The target, a toxin glutamine deamidase domain-containing protein from Fannyhessea vaginae, was represented by this sequence: MGAFRGAKTDVVGARTRKKAEENLVNKMKSYGEGSRAIVCVQWNGNASGHVFNAEYKNSKMFYRDAQTGKNVNIQHYLSMARPQSVGLVRTDNLRLSDRIRNFVTQTRR

The starting design was a 94-residue minibinder: DLGPVAYVALAVALIKYAVPDGEFDDEMRELQAAVSRVVRRGSRRARRRAARILRRFLEAVQRAIERARNDRRRLVRDLRRLLRRALRRIRRLI

Predicted complex (target, then binder):
């Protein structure tokens, strides 16, 4: 993965939701342990999109909805989305202040 | 390539992540409304142009965040300029 300063949008959508999820996971793995990103999907049947957060830690994916604050079932979200319209922006490399201000969100490694 | 809805949603989410105090709520709301109008009422050509404008906007937002480092005043100034430019360009498509 060649991004030096890393601020770019990755398109990970695919023809199927399984492949879209696989692409998303593989992209997060390529960023490395502890990586975080904002993910956007576009819902089937309307012009609206939805964003949520992704984190790769301890060799596992964690997804959290930014609007509700709740954990996301990624298969459920992708079942309602256009699988070709999935994108993400890596955020752990952008030095954003509030999410780590008190150092409570970074749990491991 | 994503559509304009996805690009603007990512850009808005990134701006909120970078400056979470509501500084740009009005500008972001106006931009999302303008994008929605292009998607609902615009030609296929207008929608493709909107996607290109918003992809470049998202990229510019990312660069602005990186360049500002810890200088919040610079970040706010730069993001406001970028938001206003994107809004003007999107509005011209309708």
């Amino acid at each position: 993965m060649g991004a030096f300063r890393g601020a770019k949008t990755d398109v990970v959508g695919a023809r199927t939701r399984k492949k879209a999820e696989e692409n998303l996971v593989n992209k997060m793995k390529s960023y490395g342990e502890g990586s975080r990103a904002i993910v956007c999907v576009q819902w089937n049947g309307n012009a609206s999109g939805h964003v949520f957060n992704a984190e790769y830690k301890n060799s596992k994916m964690f997804y959290r909805d930014a609007q509700t604050g709740k954990n996301v079932n990624i298969q459920h979200y992708l079942s309602m989305a256009r699988p070709q319209s999935v994108g993400l922006v890596r955020t752990d490399n952008l030095r954003l202040s509030d999410r780590i201000r008190n150092f409570v969100t970074q749990t491991r490694r | 390539d994503l559509g304009p809805v996805a690009y603007v949603a990512l850009a808005v989410a990134l701006i909120k992540y970078a400056v979470p105090d509501g500084e740009f709520d009005d500008e972001m709301r106006e931009l999302q409304a303008a994008v929605s109008r292009v998607v609902r009422r615009g030609s296929r050509r207008a929608r493709r142009r909107a996607a290109r404008i918003l992809r470049r906007f998202l990229e510019a937002v990312q660069r602005a965040i990186e360049r500002a480092r810890n200088d919040r005043r610079r970040l706010v100034r730069d993001l406001r300029r970028l938001l206003r430019r994107a809004l003007r360009r999107i509005r011209r498509l309708i």

The site centred on target strands bearing Ile38, Cys40, Val51 and Val89, bordered by loops. The binder's first helix covered these strands with Leu10, Ala13 and Leu14, while its third helix reached the target's Ala7, Thr9, Val89 and Leu96. All structures and binding outcomes described here were computed rather than measured.

For the first variant, Leu58Glu+Glu66Asp, predicted binding went down. In the third helix, Leu58 had rested against target Thr9 and Val89, whereas glutamate only hydrogen-bonded to Thr9. Asp66 made little contact, and the binder shifted. Lost hydrophobic cover was a plausible cause, although neither substitution was tested alone.

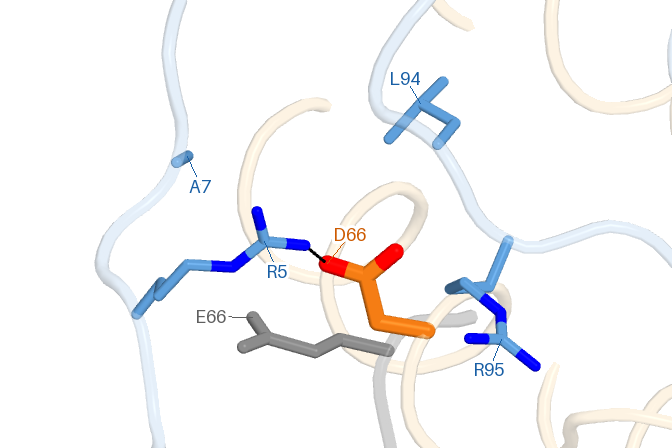
Glu66Asp near target Arg5, Ala7 and Arg95, with the old side chain gray, the new one orange and target residues blue. Each close-up shows one of several predicted models, with close polar atoms joined by dashes; only those that persist from model to model count as bonds in the text.

The binder bearing Leu10Tyr+Gln62Asp was predicted to engage the target far less tightly than the starting design. No reliable placement emerged. Tyrosine may have crowded the space leucine had occupied among target Ile38, Cys40 and Val89, and the shorter, charged aspartate may have forfeited glutamine's hydrogen bond to the target's Ala7 backbone.

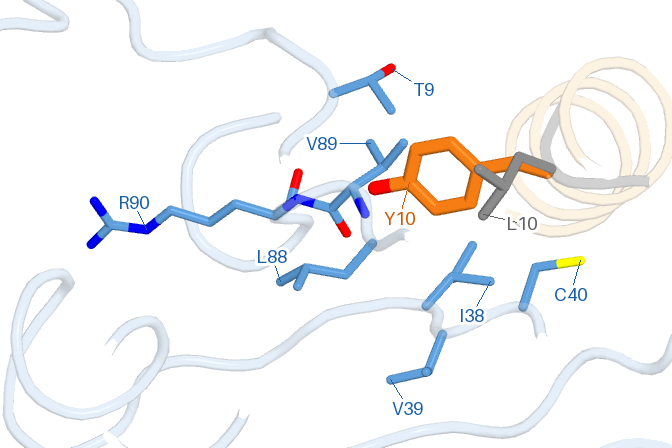
Leu10Tyr laid onto the earlier pose, beside target Ile38, Cys40 and Val89.

The Leu10Met variant was expected to bind less tightly than the incumbent, still the starting design. Methionine retained target Cys40 and Val89 but lost Ile38, suggesting that branched leucine fitted this patch better in this background.

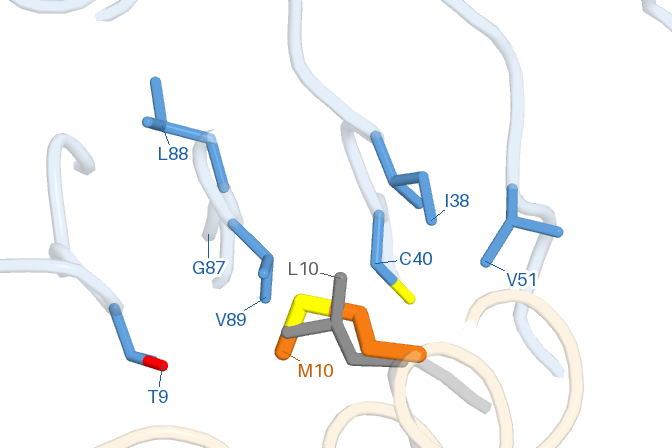
Leu10Met among target Ile38, Cys40 and Val89.

Val5Leu+Ala13Ile pushed predicted binding sharply downward. Val5 had lain against target Ala47 and Ser48, and Ala13 against Ile38 and Val51. With both enlarged, the binder could not be placed with confidence, perhaps because the added bulk held its first helix off the strands.

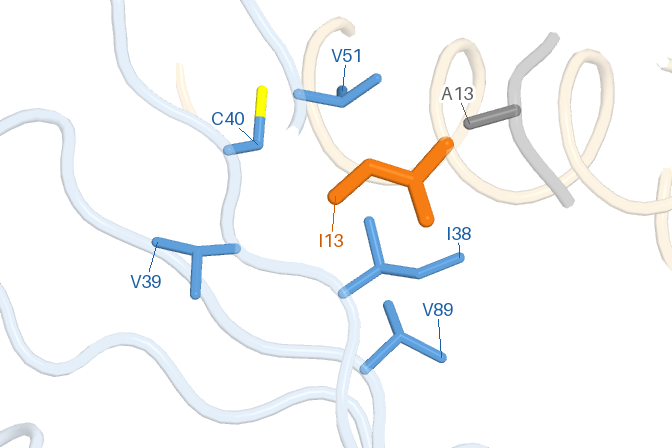
Ala13Ile beside target Ile38, Cys40 and Val51.

The Ala6Asn variant was predicted to bind better. Alanine, in the first helix, had only grazed target Cys40. Asparagine lay against it and hydrogen-bonded to the target's Ser85 backbone, apparently supplying both reach and a suitable polar group. Binder Val5, Ala9 and Pro20 also gained contacts, and the substitution was carried forward.

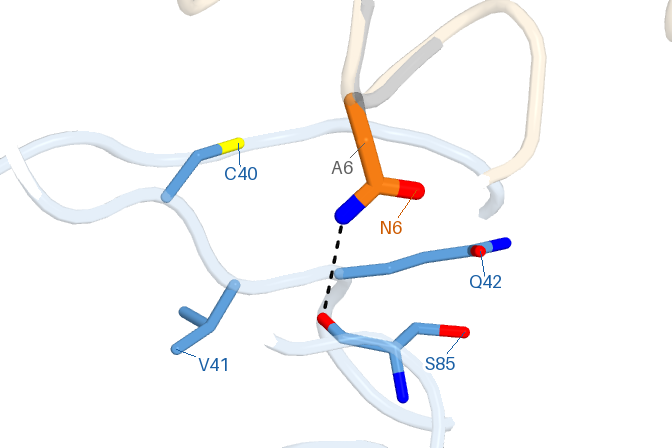
Ala6Asn beside target Cys40, Gln42 and Ser85.

Evaluation of Tyr17Glu+Glu66Arg suggested better binding, and both substitutions were kept. Tyr17 had touched target Thr91, Leu96 and Arg101; glutamate instead met Ile38 and hydrogen-bonded to Asn53. Position 66 gave up a salt bridge to target Lys8 for only glancing contacts. The new hydrogen bond may have helped anchor the first helix, but the two contributions were not separated.

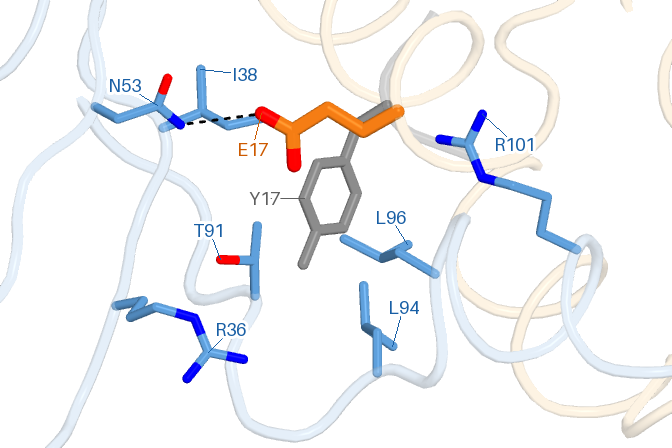
Tyr17Glu among target Ile38, Asn53, Thr91 and Leu96.

With Glu17Tyr+Gln62Met, computed binding went down. The restored tyrosine kept the bond to target Asn53 and reached Leu96, Ile100 and Phe103. Methionine lost the bond to the target's Ala7 backbone and the contact with Val89, while binder Ala13 left target Val51. These losses may have outweighed the broader aromatic contact.

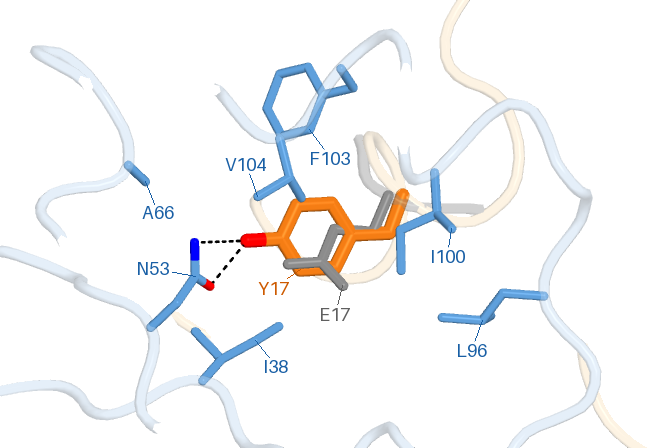
Glu17Tyr among target Asn53, Leu96, Ile100 and Phe103.

The binder bearing Tyr7Val+Leu10Thr was modelled as engaging the target far less tightly than the incumbent. Valine lost tyrosine's contact with target Thr9, and threonine held Val89 but neither Ile38 nor Cys40. The smaller side chains probably left the hydrophobic strands poorly covered.

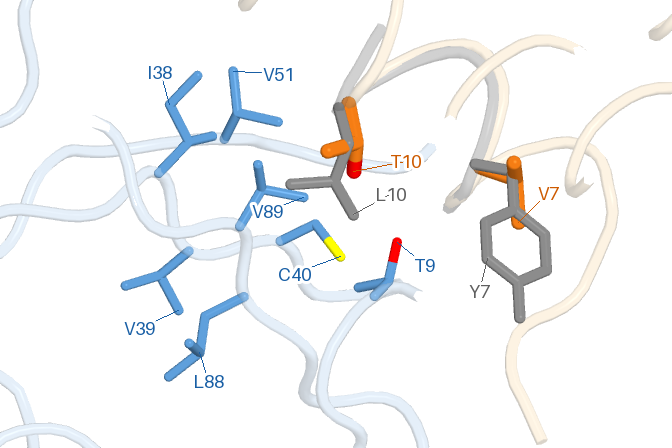
Tyr7Val+Leu10Thr near target Thr9, Ile38, Cys40 and Val89.

The Glu17Tyr+Ala18Val variant was expected to bind less tightly than the incumbent. Valine settled against target Leu96 and Ile100, which alanine had only brushed, but tyrosine exchanged Ile38 and the Asn53 hydrogen bond for Leu96. The extra nonpolar contact apparently did not repay that loss.

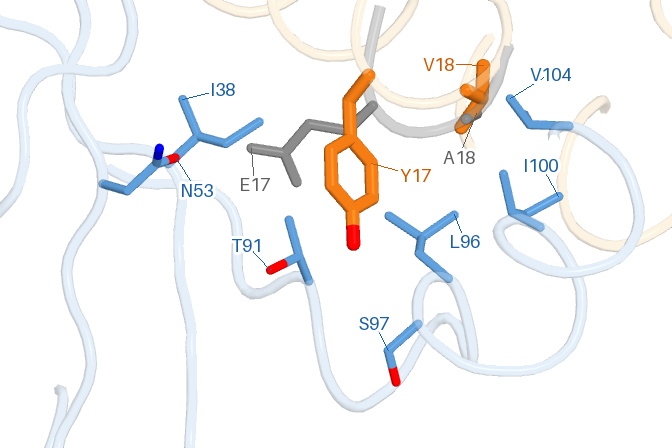
Glu17Tyr+Ala18Val near target Ile38, Asn53, Leu96 and Ile100.

Leu10Met+Gln62Met pushed predicted binding upward, giving a new incumbent. Met10 kept target Cys40 and traded Ile38 and Val89 for Leu88. Met62 lost the backbone hydrogen bond but lay among target Ala7, Val89 and Leu94, a nonpolar setting suited to methionine. Binder Glu59, Arg63 and Arg66 gained contacts with target Lys8, Ala7 and Phe4, respectively. Each methionine had earlier appeared in a poorer variant, so their value seemed to depend on each other or on the surrounding sequence.

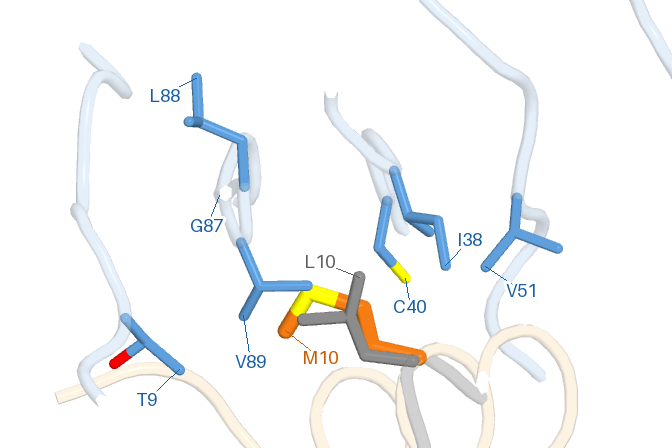
Leu10Met among target Ile38, Cys40, Leu88 and Val89.

The Asn70Leu variant was predicted to bind about as well as the incumbent and was not kept. This loop asparagine had hydrogen-bonded to target Ser97 and touched Arg99, whereas leucine simply rested on Ser97. That peripheral bond appeared to matter little.

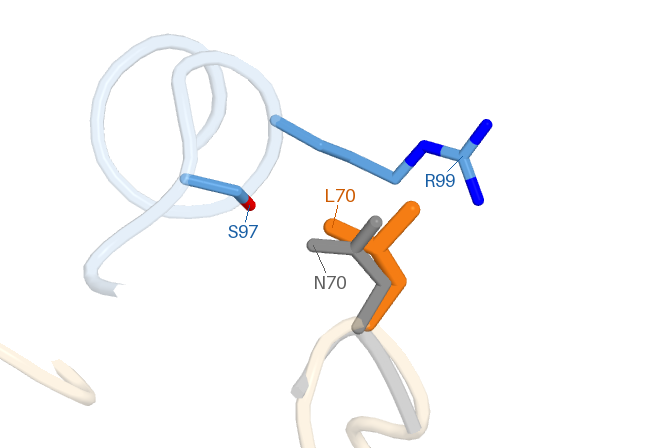
Asn70Leu beside target Ser97 and Arg99.

Evaluation of Asn6Ser suggested essentially unchanged binding, and asparagine stayed. Serine kept target Cys40 without the bond to the Ser85 backbone, implying that the earlier gain at this position need not have come from that bond.

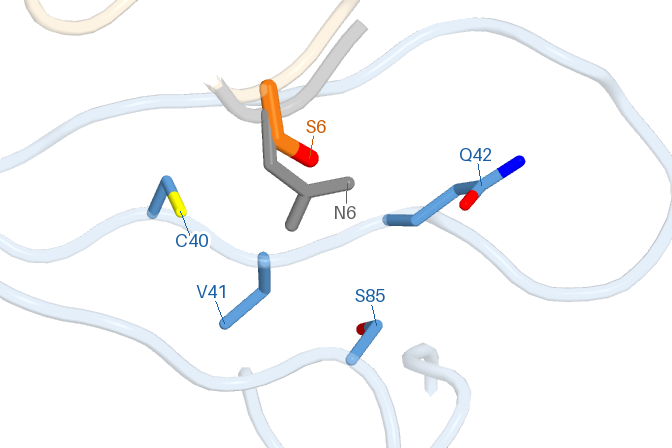
Asn6Ser beside target Cys40 and Ser85.

For Tyr7Glu+Ala18Ile, predicted binding fell steeply. Tyr7 had covered target Thr9 and Ala18 had skimmed Leu96 and Ile100, but neither replacement held a stable contact. The binder shifted, and its Glu17 lost target Ile38 and Asn53. Either the new charge or the added bulk could have unseated the first helix.

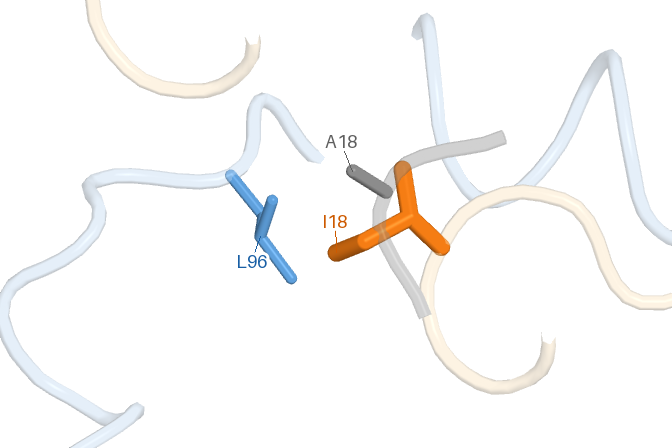
Ala18Ile near target Leu96.

The binder bearing Glu17Ser+Arg66Leu was predicted to engage the target less tightly than the incumbent. Serine, presumably too short, lost target Ile38 and Asn53. Arg66 had by then lain against target Phe4, Leu94 and Arg95 and hydrogen-bonded to the Asn93 backbone; leucine kept only Leu94. Removing a positive charge near target Arg95 apparently did not compensate.

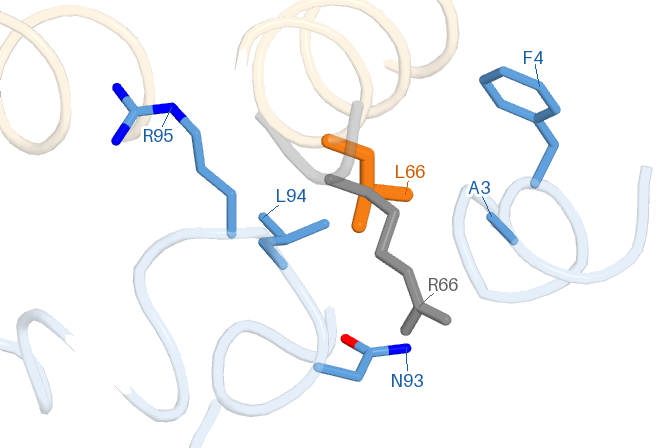
Arg66Leu among target Phe4, Asn93, Leu94 and Arg95.

The Glu17Arg+Ile65Leu variant was expected to bind far less tightly than the incumbent. Arginine met target Leu96 in place of Ile38 and Asn53, while Leu65 only grazed Leu96, on which isoleucine had rested. Binder Met10, Ala13 and Leu58 also lost strand contacts, suggesting that the disturbance spread to the centre of the interface.

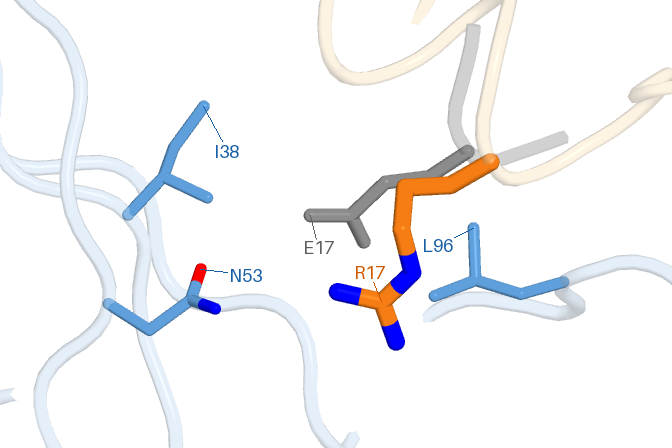
Glu17Arg near target Ile38, Asn53 and Leu96.

Glu59Ile+Arg66Glu pushed computed binding far downward. Position 59 exchanged target Ala7 and Lys8 for Phe4, and Glu66 kept only Leu94, losing the bond to the Asn93 backbone. Despite its complementary charge, glutamate formed no salt bridge with target Arg95. The third helix had probably loosened its hold on the target's loops.

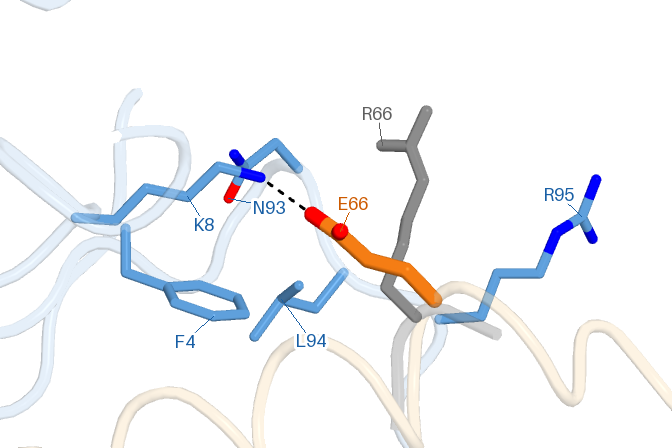
Arg66Glu among target Phe4, Asn93, Leu94 and Arg95.

The best design overall carried Ala6Asn+Leu10Met+Tyr17Glu+Gln62Met+Glu66Arg. It had a confidently modelled interface and was predicted to bind far better than the starting design. Its sequence was: DLGPVNYVAMAVALIKEAVPDGEFDDEMRELQAAVSRVVRRGSRRARRRAARILRRFLEAVMRAIRRARNDRRRLVRDLRRLLRRALRRIRRLI

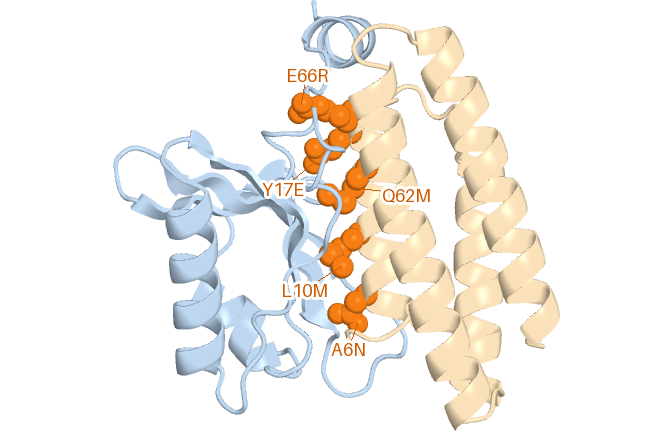
The final complex, with the target pale blue, the binder pale orange and the side chains that differ from the start as orange spheres.

Taken together, the predictions favored nonpolar cover of the target's strands by binder positions 10, 13, 14 and 58, with methionine at 10 preferred only alongside methionine at 62. Around this core they favored asparagine or serine at 6 against target Cys40, tyrosine at 7 over Thr9, and glutamate at 17 within reach of Asn53. Along the third helix, the best design placed Glu59 by target Lys8, Ile65 on Leu96 and Arg66 at the Asn93 backbone, while loop position 70 tolerated leucine. The predictions disfavored an aromatic or small polar residue at 10, added bulk at 5, 13 or 18, replacement of Glu17, and new acidic residues at 7, 58, 62 or 66, although these cautions rested on paired substitutions whose individual effects remained unresolved.